Mutating a minibinder against ribosomal RNA large subunit methyltransferase H

The target was ribosomal RNA large subunit methyltransferase H from Bacillota.

Target sequence: MKITIVCAGKIKEKYLRDGIAEYEKRLRPYADLRTIEITEERMKDKPSAAEKTETIRREGERLAAQVPQGAYIIVLDVGGAALSSEELSAKIDHLAVTGESHIVFLIGGPFGLADELRYRADLRLSFSHFTFPHQLIRLFLLEQIYRSFKISRGEPYHL

Starting binder sequence: MTFREYLAEELRRAAGEEAYRFFRKLTREGSLSPEEIREARRALARYGMTLEVFEQFARIYLLMQ

Predicted complex (target, then binder):
Amino acid sequence: MKITIVCAGKIKEKYLRDGIAEYEKRLRPYADLRTIEITEERMKDKPSAAEKTETIRREGERLAAQVPQGAYIIVLDVGGAALSSEELSAKIDHLAVTGESHIVFLIGGPFGLADELRYRADLRLSFSHFTFPHQLIRLFLLEQIYRSFKISRGEPYHL
Amino acid sequence: MTFREYLAEELRRAAGEEAYRFFRKLTREGSLSPEEIREARRALARYGMTLEVFEQFARIYLLMQ
Repeated sequence: MKITIVCAGKIKEKYLRDGIAEYEKRLRPYADLRTIEITEERMKDKPSAAEKTETIRREGERLAAQVPQGAYIIVLDVGGAALSSEELSAKIDHLAVTGESHIVFLIGGPFGLADELRYRADLRLSFSHFTFPHQLIRLFLLEQIYRSFKISRGEPYHL
Repeated sequence: MTFREYLAEELRRAAGEEAYRFFRKLTREGSLSPEEIREARRALARYGMTLEVFEQFARIYLLMQ
């Protein structure tokens, strides 16, 4: 199974990069995982509504350019389906047995994801109604993917 | 600041002191009693956080050394 995460921006803090790297290492036996970080737009303190909208649009174009043809597209969207770890695990297993060879997860920037990408998605996934610091979203996604493989293979994983 | 310290502080900020005390117990001892789970869920609900998200914080915390 090939999994690509396409996200806006880079993780700047070393401890966050180290956390992401640890999950990428642990995922190696389960999937061919890649992360594509698109260039984020320069952000101002207190941007106007017009500036937020333009940022979302430009980031959306860059994210869309990274989506391979024929991939199963999952977007992280607060309005999406709230799947349990077991349900997400079953979904990934189902995609694998039905011949989907490539899953792409899309993560928008801090201001959100372009609507065009939401409409293109095969699945809109919500982690929670709780608002995460944007830099934690990728880490929580990696944890959910990892847990999904642990469940699928019947391997012990805490909590 | 370590990653564990950062993560614990983000949980504390997002879910308050009562949930933070349960988080510390969970990450130190590995489990909560059923009564503690009910109390944690109630404390988390005041901040709009589910037990599932709380447990994600704990899983990430425990995985990171």

All structures and outcomes here came from computational predictions of the interface, not from measurements.

Step 1 mutated the binder's Val53 to Arg, in helix 4, and computed binding went up. Valine had rested against the target's Phe132. Arginine kept that contact, reached target Phe140 and hydrogen bonded to the backbone of target Phe127. Its long stem and polar tip probably suited a patch where aromatic rings lie beside accessible backbone. This design became the baseline.

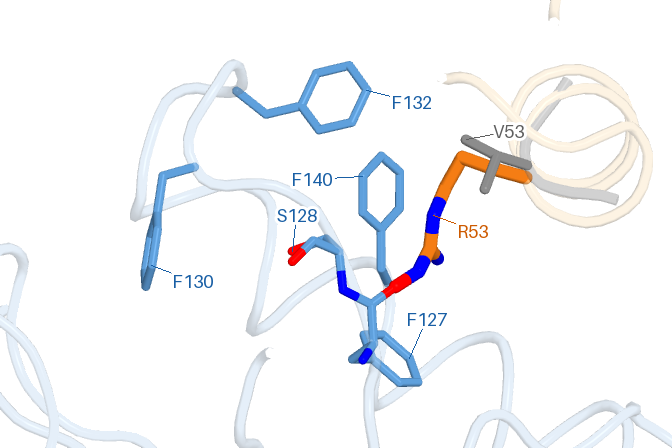
Val53 to Arg near target Phe127, Phe132 and Phe140, with the old side chain gray, the new one orange and target residues blue. Throughout, dashed lines are the polar contacts of just the one model drawn; only those that persist from model to model count as bonds in the text.

Step 2 combined Glu10 to Ala, Leu26 to Phe, Gln56 to Ser and Ala58 to Leu. Predicted binding was much weaker, and the mutations were dropped. The variant could not be placed reliably, leaving only the old contacts as a guide. Gln56 had hydrogen bonded to the target's Glu143, Gln144 and Phe140 backbone, which serine may be too short to reach. Glu10 and Leu26 had also touched the target, so no single mutation could be blamed.

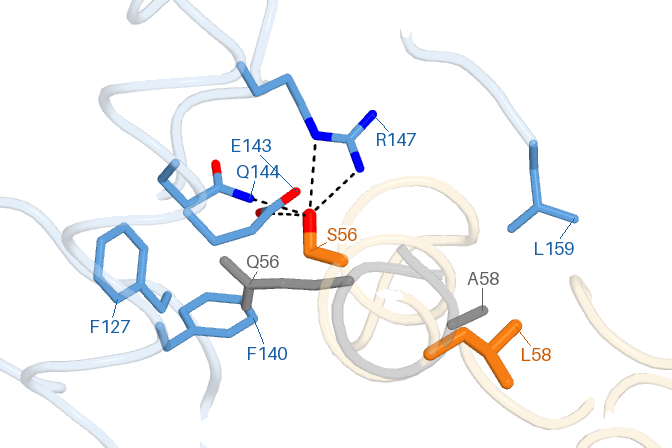
Gln56 to Ser and Ala58 to Leu, with target Phe140, Glu143, Gln144 and Leu159.

In step 3, Tyr6 to Arg, Arg28 to Glu, Arg53 to Thr and Gln56 to Leu were together predicted to be deleterious, and the baseline stood. Tyr6, in helix 1, had covered the target's Tyr15, Leu16 and Leu136; arginine gained a salt bridge to target Glu13 but lost both leucines. Thr53 and Leu56 still met the target, but without their predecessors' hydrogen bonds. Any of these losses may have mattered, whereas position 28 made no lasting contact in either form.

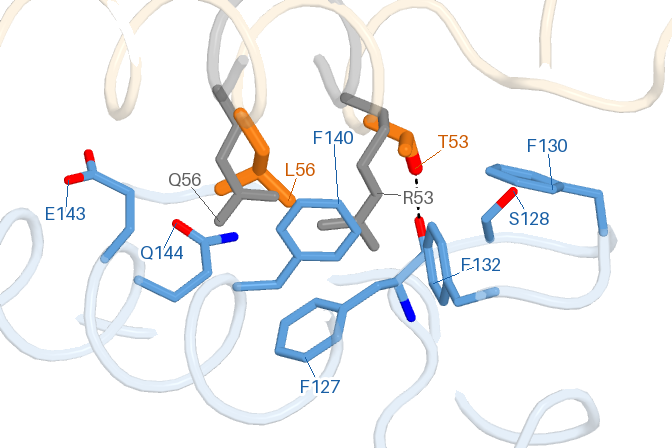
Gln56 to Leu and Arg53 to Thr, with target Phe127, Phe132, Phe140, Glu143 and Gln144.

Step 4, Tyr47 to His, was predicted to be neutral and was not kept. Neither side chain at this helix 3 position engaged the target consistently, which fitted the lack of change.

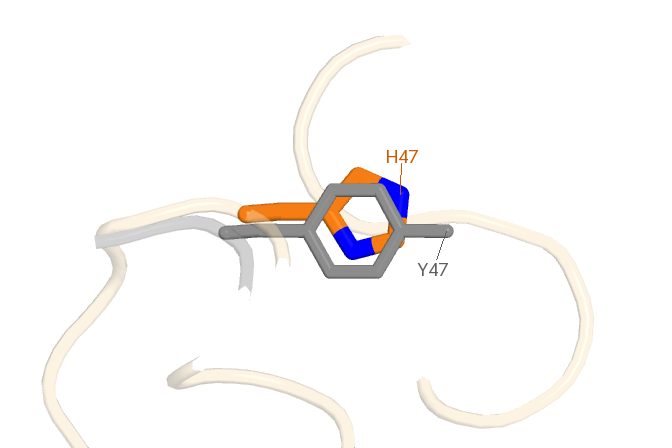
Tyr47 to His, with no target residue near enough to show.

Step 5 changed Gly48 to Leu, and computed binding went down, so glycine stayed. This loop residue had made no stable contact, and leucine only grazed the target's Ser128. Elsewhere, binder Arg59 lost target His158 while other contacts formed. The loop may need glycine's backbone freedom, but the contacts gave no clear explanation.

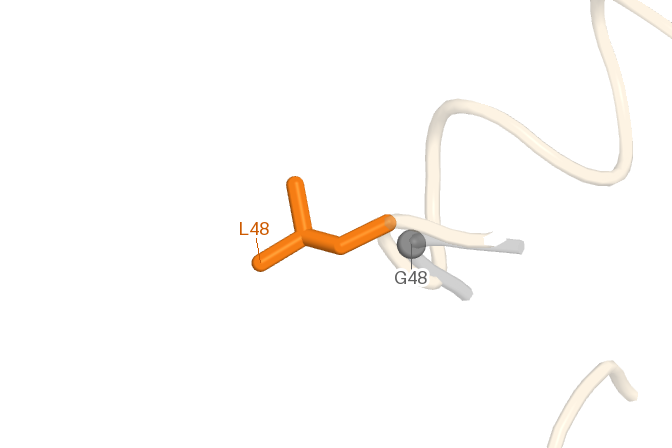
Gly48 to Leu, with no target residue within drawing range.

Step 6 mutated Leu63 to Val, near the end of helix 4. Predicted binding was stronger, and valine joined the baseline. Both side chains lay against the target's Tyr23 and Arg26. The smaller one may have fitted there more comfortably, although the unchanged partners left the gain unexplained.

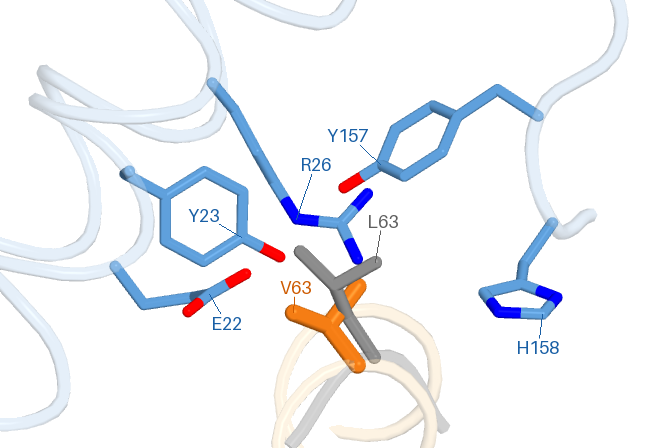
Leu63 to Val, with target Glu22, Tyr23 and Arg26.

With Glu10 to Gly in step 7, computed binding went down sharply, and the mutation was discarded. Glutamate had leaned on the target's Pro133, whereas glycine only brushed target Phe132. Binder Phe3 and Tyr6 also lost their respective contacts with target Gly19 and Leu16. Glycine removes the side chain and tends to destabilize helices, so it may have loosened helix 1 more widely.

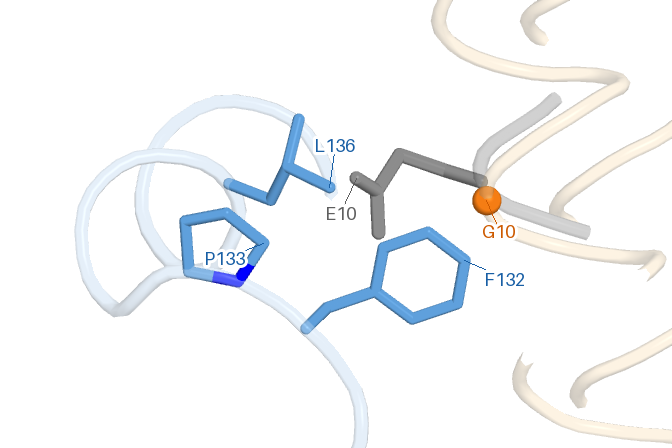
Glu10 to Gly, with target Phe132, Pro133 and Leu136.

Step 8 brought together Arg13 to Phe, Met49 to Pro, Glu52 to Tyr and Phe57 to Trp. The set was predicted to be strongly deleterious and was not adopted. No dependable bound structure emerged. In the baseline, Arg13 had hydrogen bonded to the backbone of target Thr131, and Glu52 to target Ser85 and Gln144, while Met49 and Phe57 both met target Phe132. Replacing the polar groups with rings, or constraining the loop with proline, could have disrupted this arrangement.

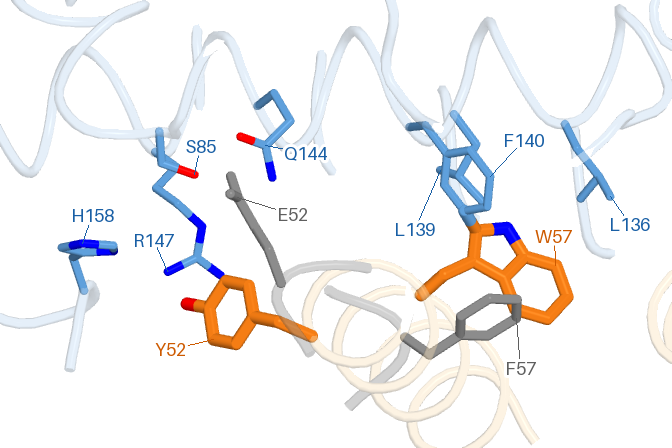
Glu52 to Tyr and Phe57 to Trp, with target Ser85, Leu136, Phe140 and Gln144.

Step 9 changed Met64 to Leu in the binder's C-terminal loop. Predicted binding was weaker, and the baseline kept methionine. Both residues sat against the target's Gly19 and Glu22, and no contact was lost elsewhere, so the contacts did not account for the decline.

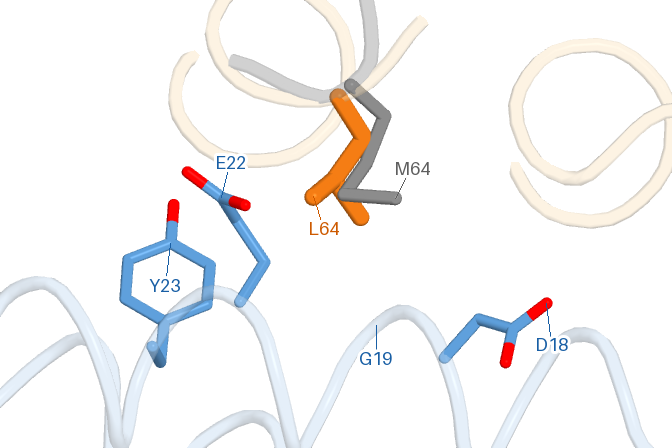
Met64 to Leu, with target Asp18, Gly19, Glu22 and Tyr23.

Step 10 combined Glu52 to Gln, Ala58 to Pro and Met64 to Gly. Computed binding went far down, with no trustworthy placement on the target, and the set was dropped. Ala58 had hardly touched target Leu159, but proline there could distort helix 4, which carried much of the interface. Changing Glu52 beside target Ser85, or removing the side chain that met target Gly19 and Glu22, may also have contributed.

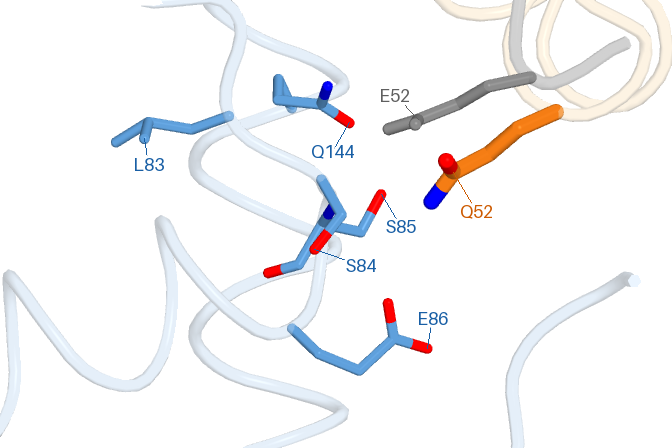
Glu52 to Gln, overlaid on the baseline's pose, with target Ser84, Ser85, Glu86 and Gln144.

In step 11, Glu10 to Asp, Leu26 to Gln and Gln56 to Met made predicted binding much weaker, and none was retained. The new contacts could not be modelled with confidence. Aspartate shortened the side chain that had reached target Pro133, and glutamine put a polar group where leucine had met target Leu159. Methionine lacked the amide with which Gln56 had bonded to target Glu143 and the Phe140 backbone. Each was a plausible cost.

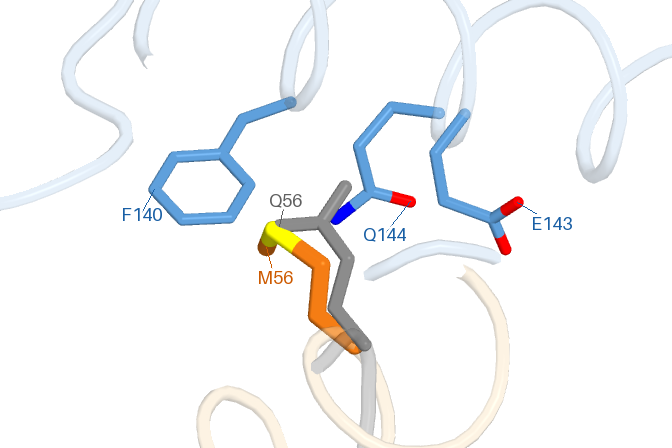
Gln56 to Met, with target Phe140, Glu143 and Gln144.

Step 12 mutated Ala14 to Asn in helix 1, and computed binding stayed about level, leaving the baseline unchanged. Alanine had rested on the target's Phe132, while asparagine made glancing contact with both Thr131 and Phe132, apparently an even trade.

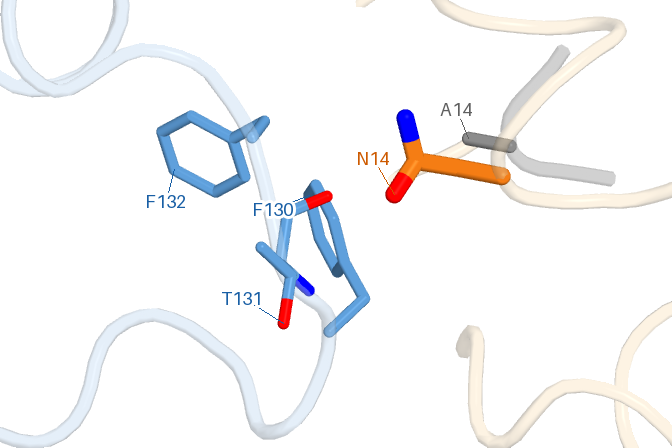
Ala14 to Asn, with target Phe130, Thr131 and Phe132.

Step 13 tried Ala14 to Asn again, with Arg4 to Gln and Phe57 to Trp. The combination was predicted to be beneficial and became the baseline. Asn14 now hydrogen bonded to the target's Thr131 and Phe132 backbone. Trp57 offered a larger ring to the same target partners, Phe132 and Phe140, and position 4 stayed off the interface. Because Asn14 alone had been neutral, the gain seemed to require at least one companion mutation.

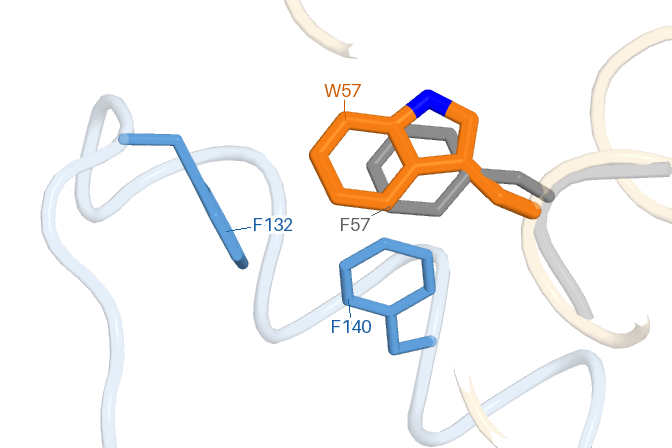
Phe57 to Trp, with target Phe132 and Phe140.

Step 14 introduced Tyr6 to Ala, Glu10 to Pro, Gln56 to Met and Val63 to Lys. Computed binding went down steeply, no reliable complex was obtained, and the baseline held. Alanine removed the ring that had covered target Tyr15, Leu16 and Leu136, and proline risked breaking helix 1. Methionine gave up Gln56's hydrogen-bonding amide, while lysine could have put positive charge near target Arg26. These effects could not be separated.

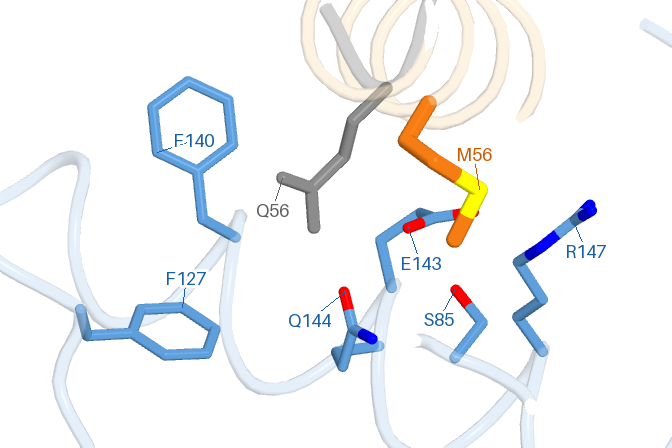
Gln56 to Met, overlaid on the baseline's pose, with target Phe140, Glu143 and Gln144.

Step 15 combined Leu7 to Ile, Tyr47 to His, Glu55 to Tyr and Met64 to Leu. Predicted binding was stronger, and all four were carried forward. Tyr55 settled against the target's Leu159, whereas glutamate had had no stable partner. Ile7 skimmed target Leu139 as well as Leu136, Leu64 added target Gly19 to Asp18 and Glu22, and His47 stayed clear. Singly, on earlier baselines, His47 had been neutral and Leu64 deleterious, making Tyr55's hydrophobic contact a plausible but unproven source of the gain.

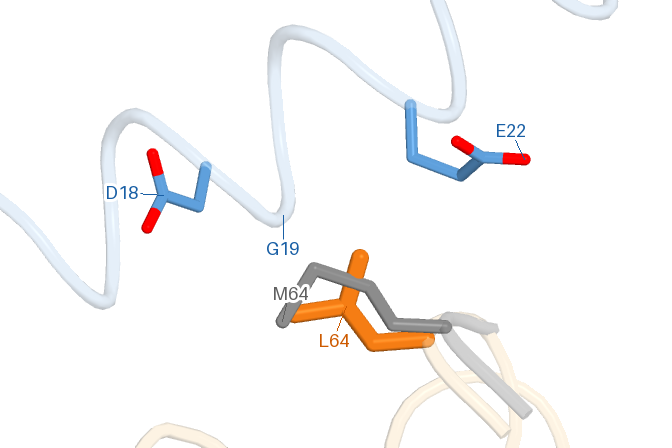
Met64 to Leu, with target Asp18, Gly19 and Glu22.

Step 16 reverted Trp57 to Phe and was predicted to be neutral, so tryptophan remained. Phenylalanine kept the target's Leu136 and Phe140 but lost Phe132. Either ring appeared adequate here, which argued against crediting tryptophan alone for step 13.

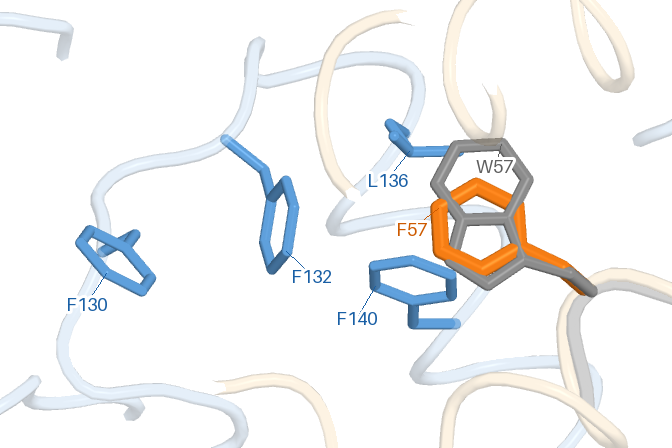
Trp57 to Phe, with target Phe132, Leu136 and Phe140.

The best design was the baseline from step 15, which also carried the mutations of steps 1, 6 and 13. Its interface was modelled with confidence, and its predicted binding was far stronger than the starting binder's.

Final binder sequence: MTFQEYIAEELRRNAGEEAYRFFRKLTREGSLSPEEIREARRALARHGMTLERFYQWARIYLVLQ

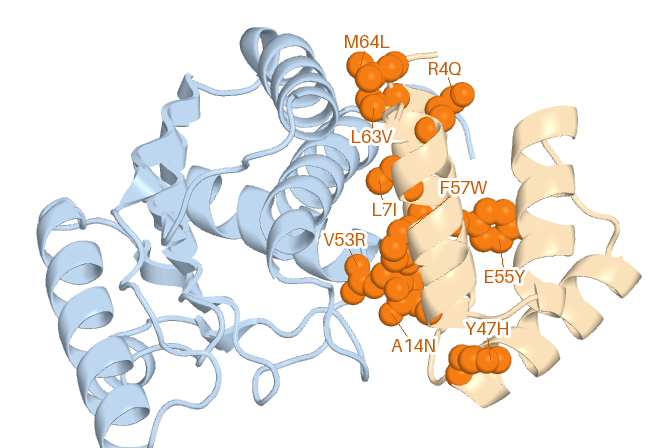
The whole final complex, with the target pale blue, the binder pale orange and side chains that differ from the start as orange spheres.

Overall, the predictions favored hydrophobic side chains along the target's nonpolar surface. Binder Phe3 and Tyr6 covered target Tyr15 and Leu16, an aromatic residue at 57 met target Leu136 and Phe140, and Ile60 lay against target Tyr23, Leu139 and Phe140. Binder Leu26 and Tyr55 shared target Leu159, and valine was preferred to leucine at 63.

They also favored long polar side chains on helix 4. Binder Arg53 bonded to the target's Phe127 backbone, Glu52 to target Ser85, and Gln56 and Arg59 to target Glu143, although only Arg53 was tested alone. The predictions disfavored glycine at binder position 10 and leucine at 48, while leucine at 64 was accepted only alongside other mutations. Every set that introduced proline or replaced Tyr6, Leu26, Glu52 or Gln56 lowered computed binding, suggesting that such changes are best avoided, though none was isolated.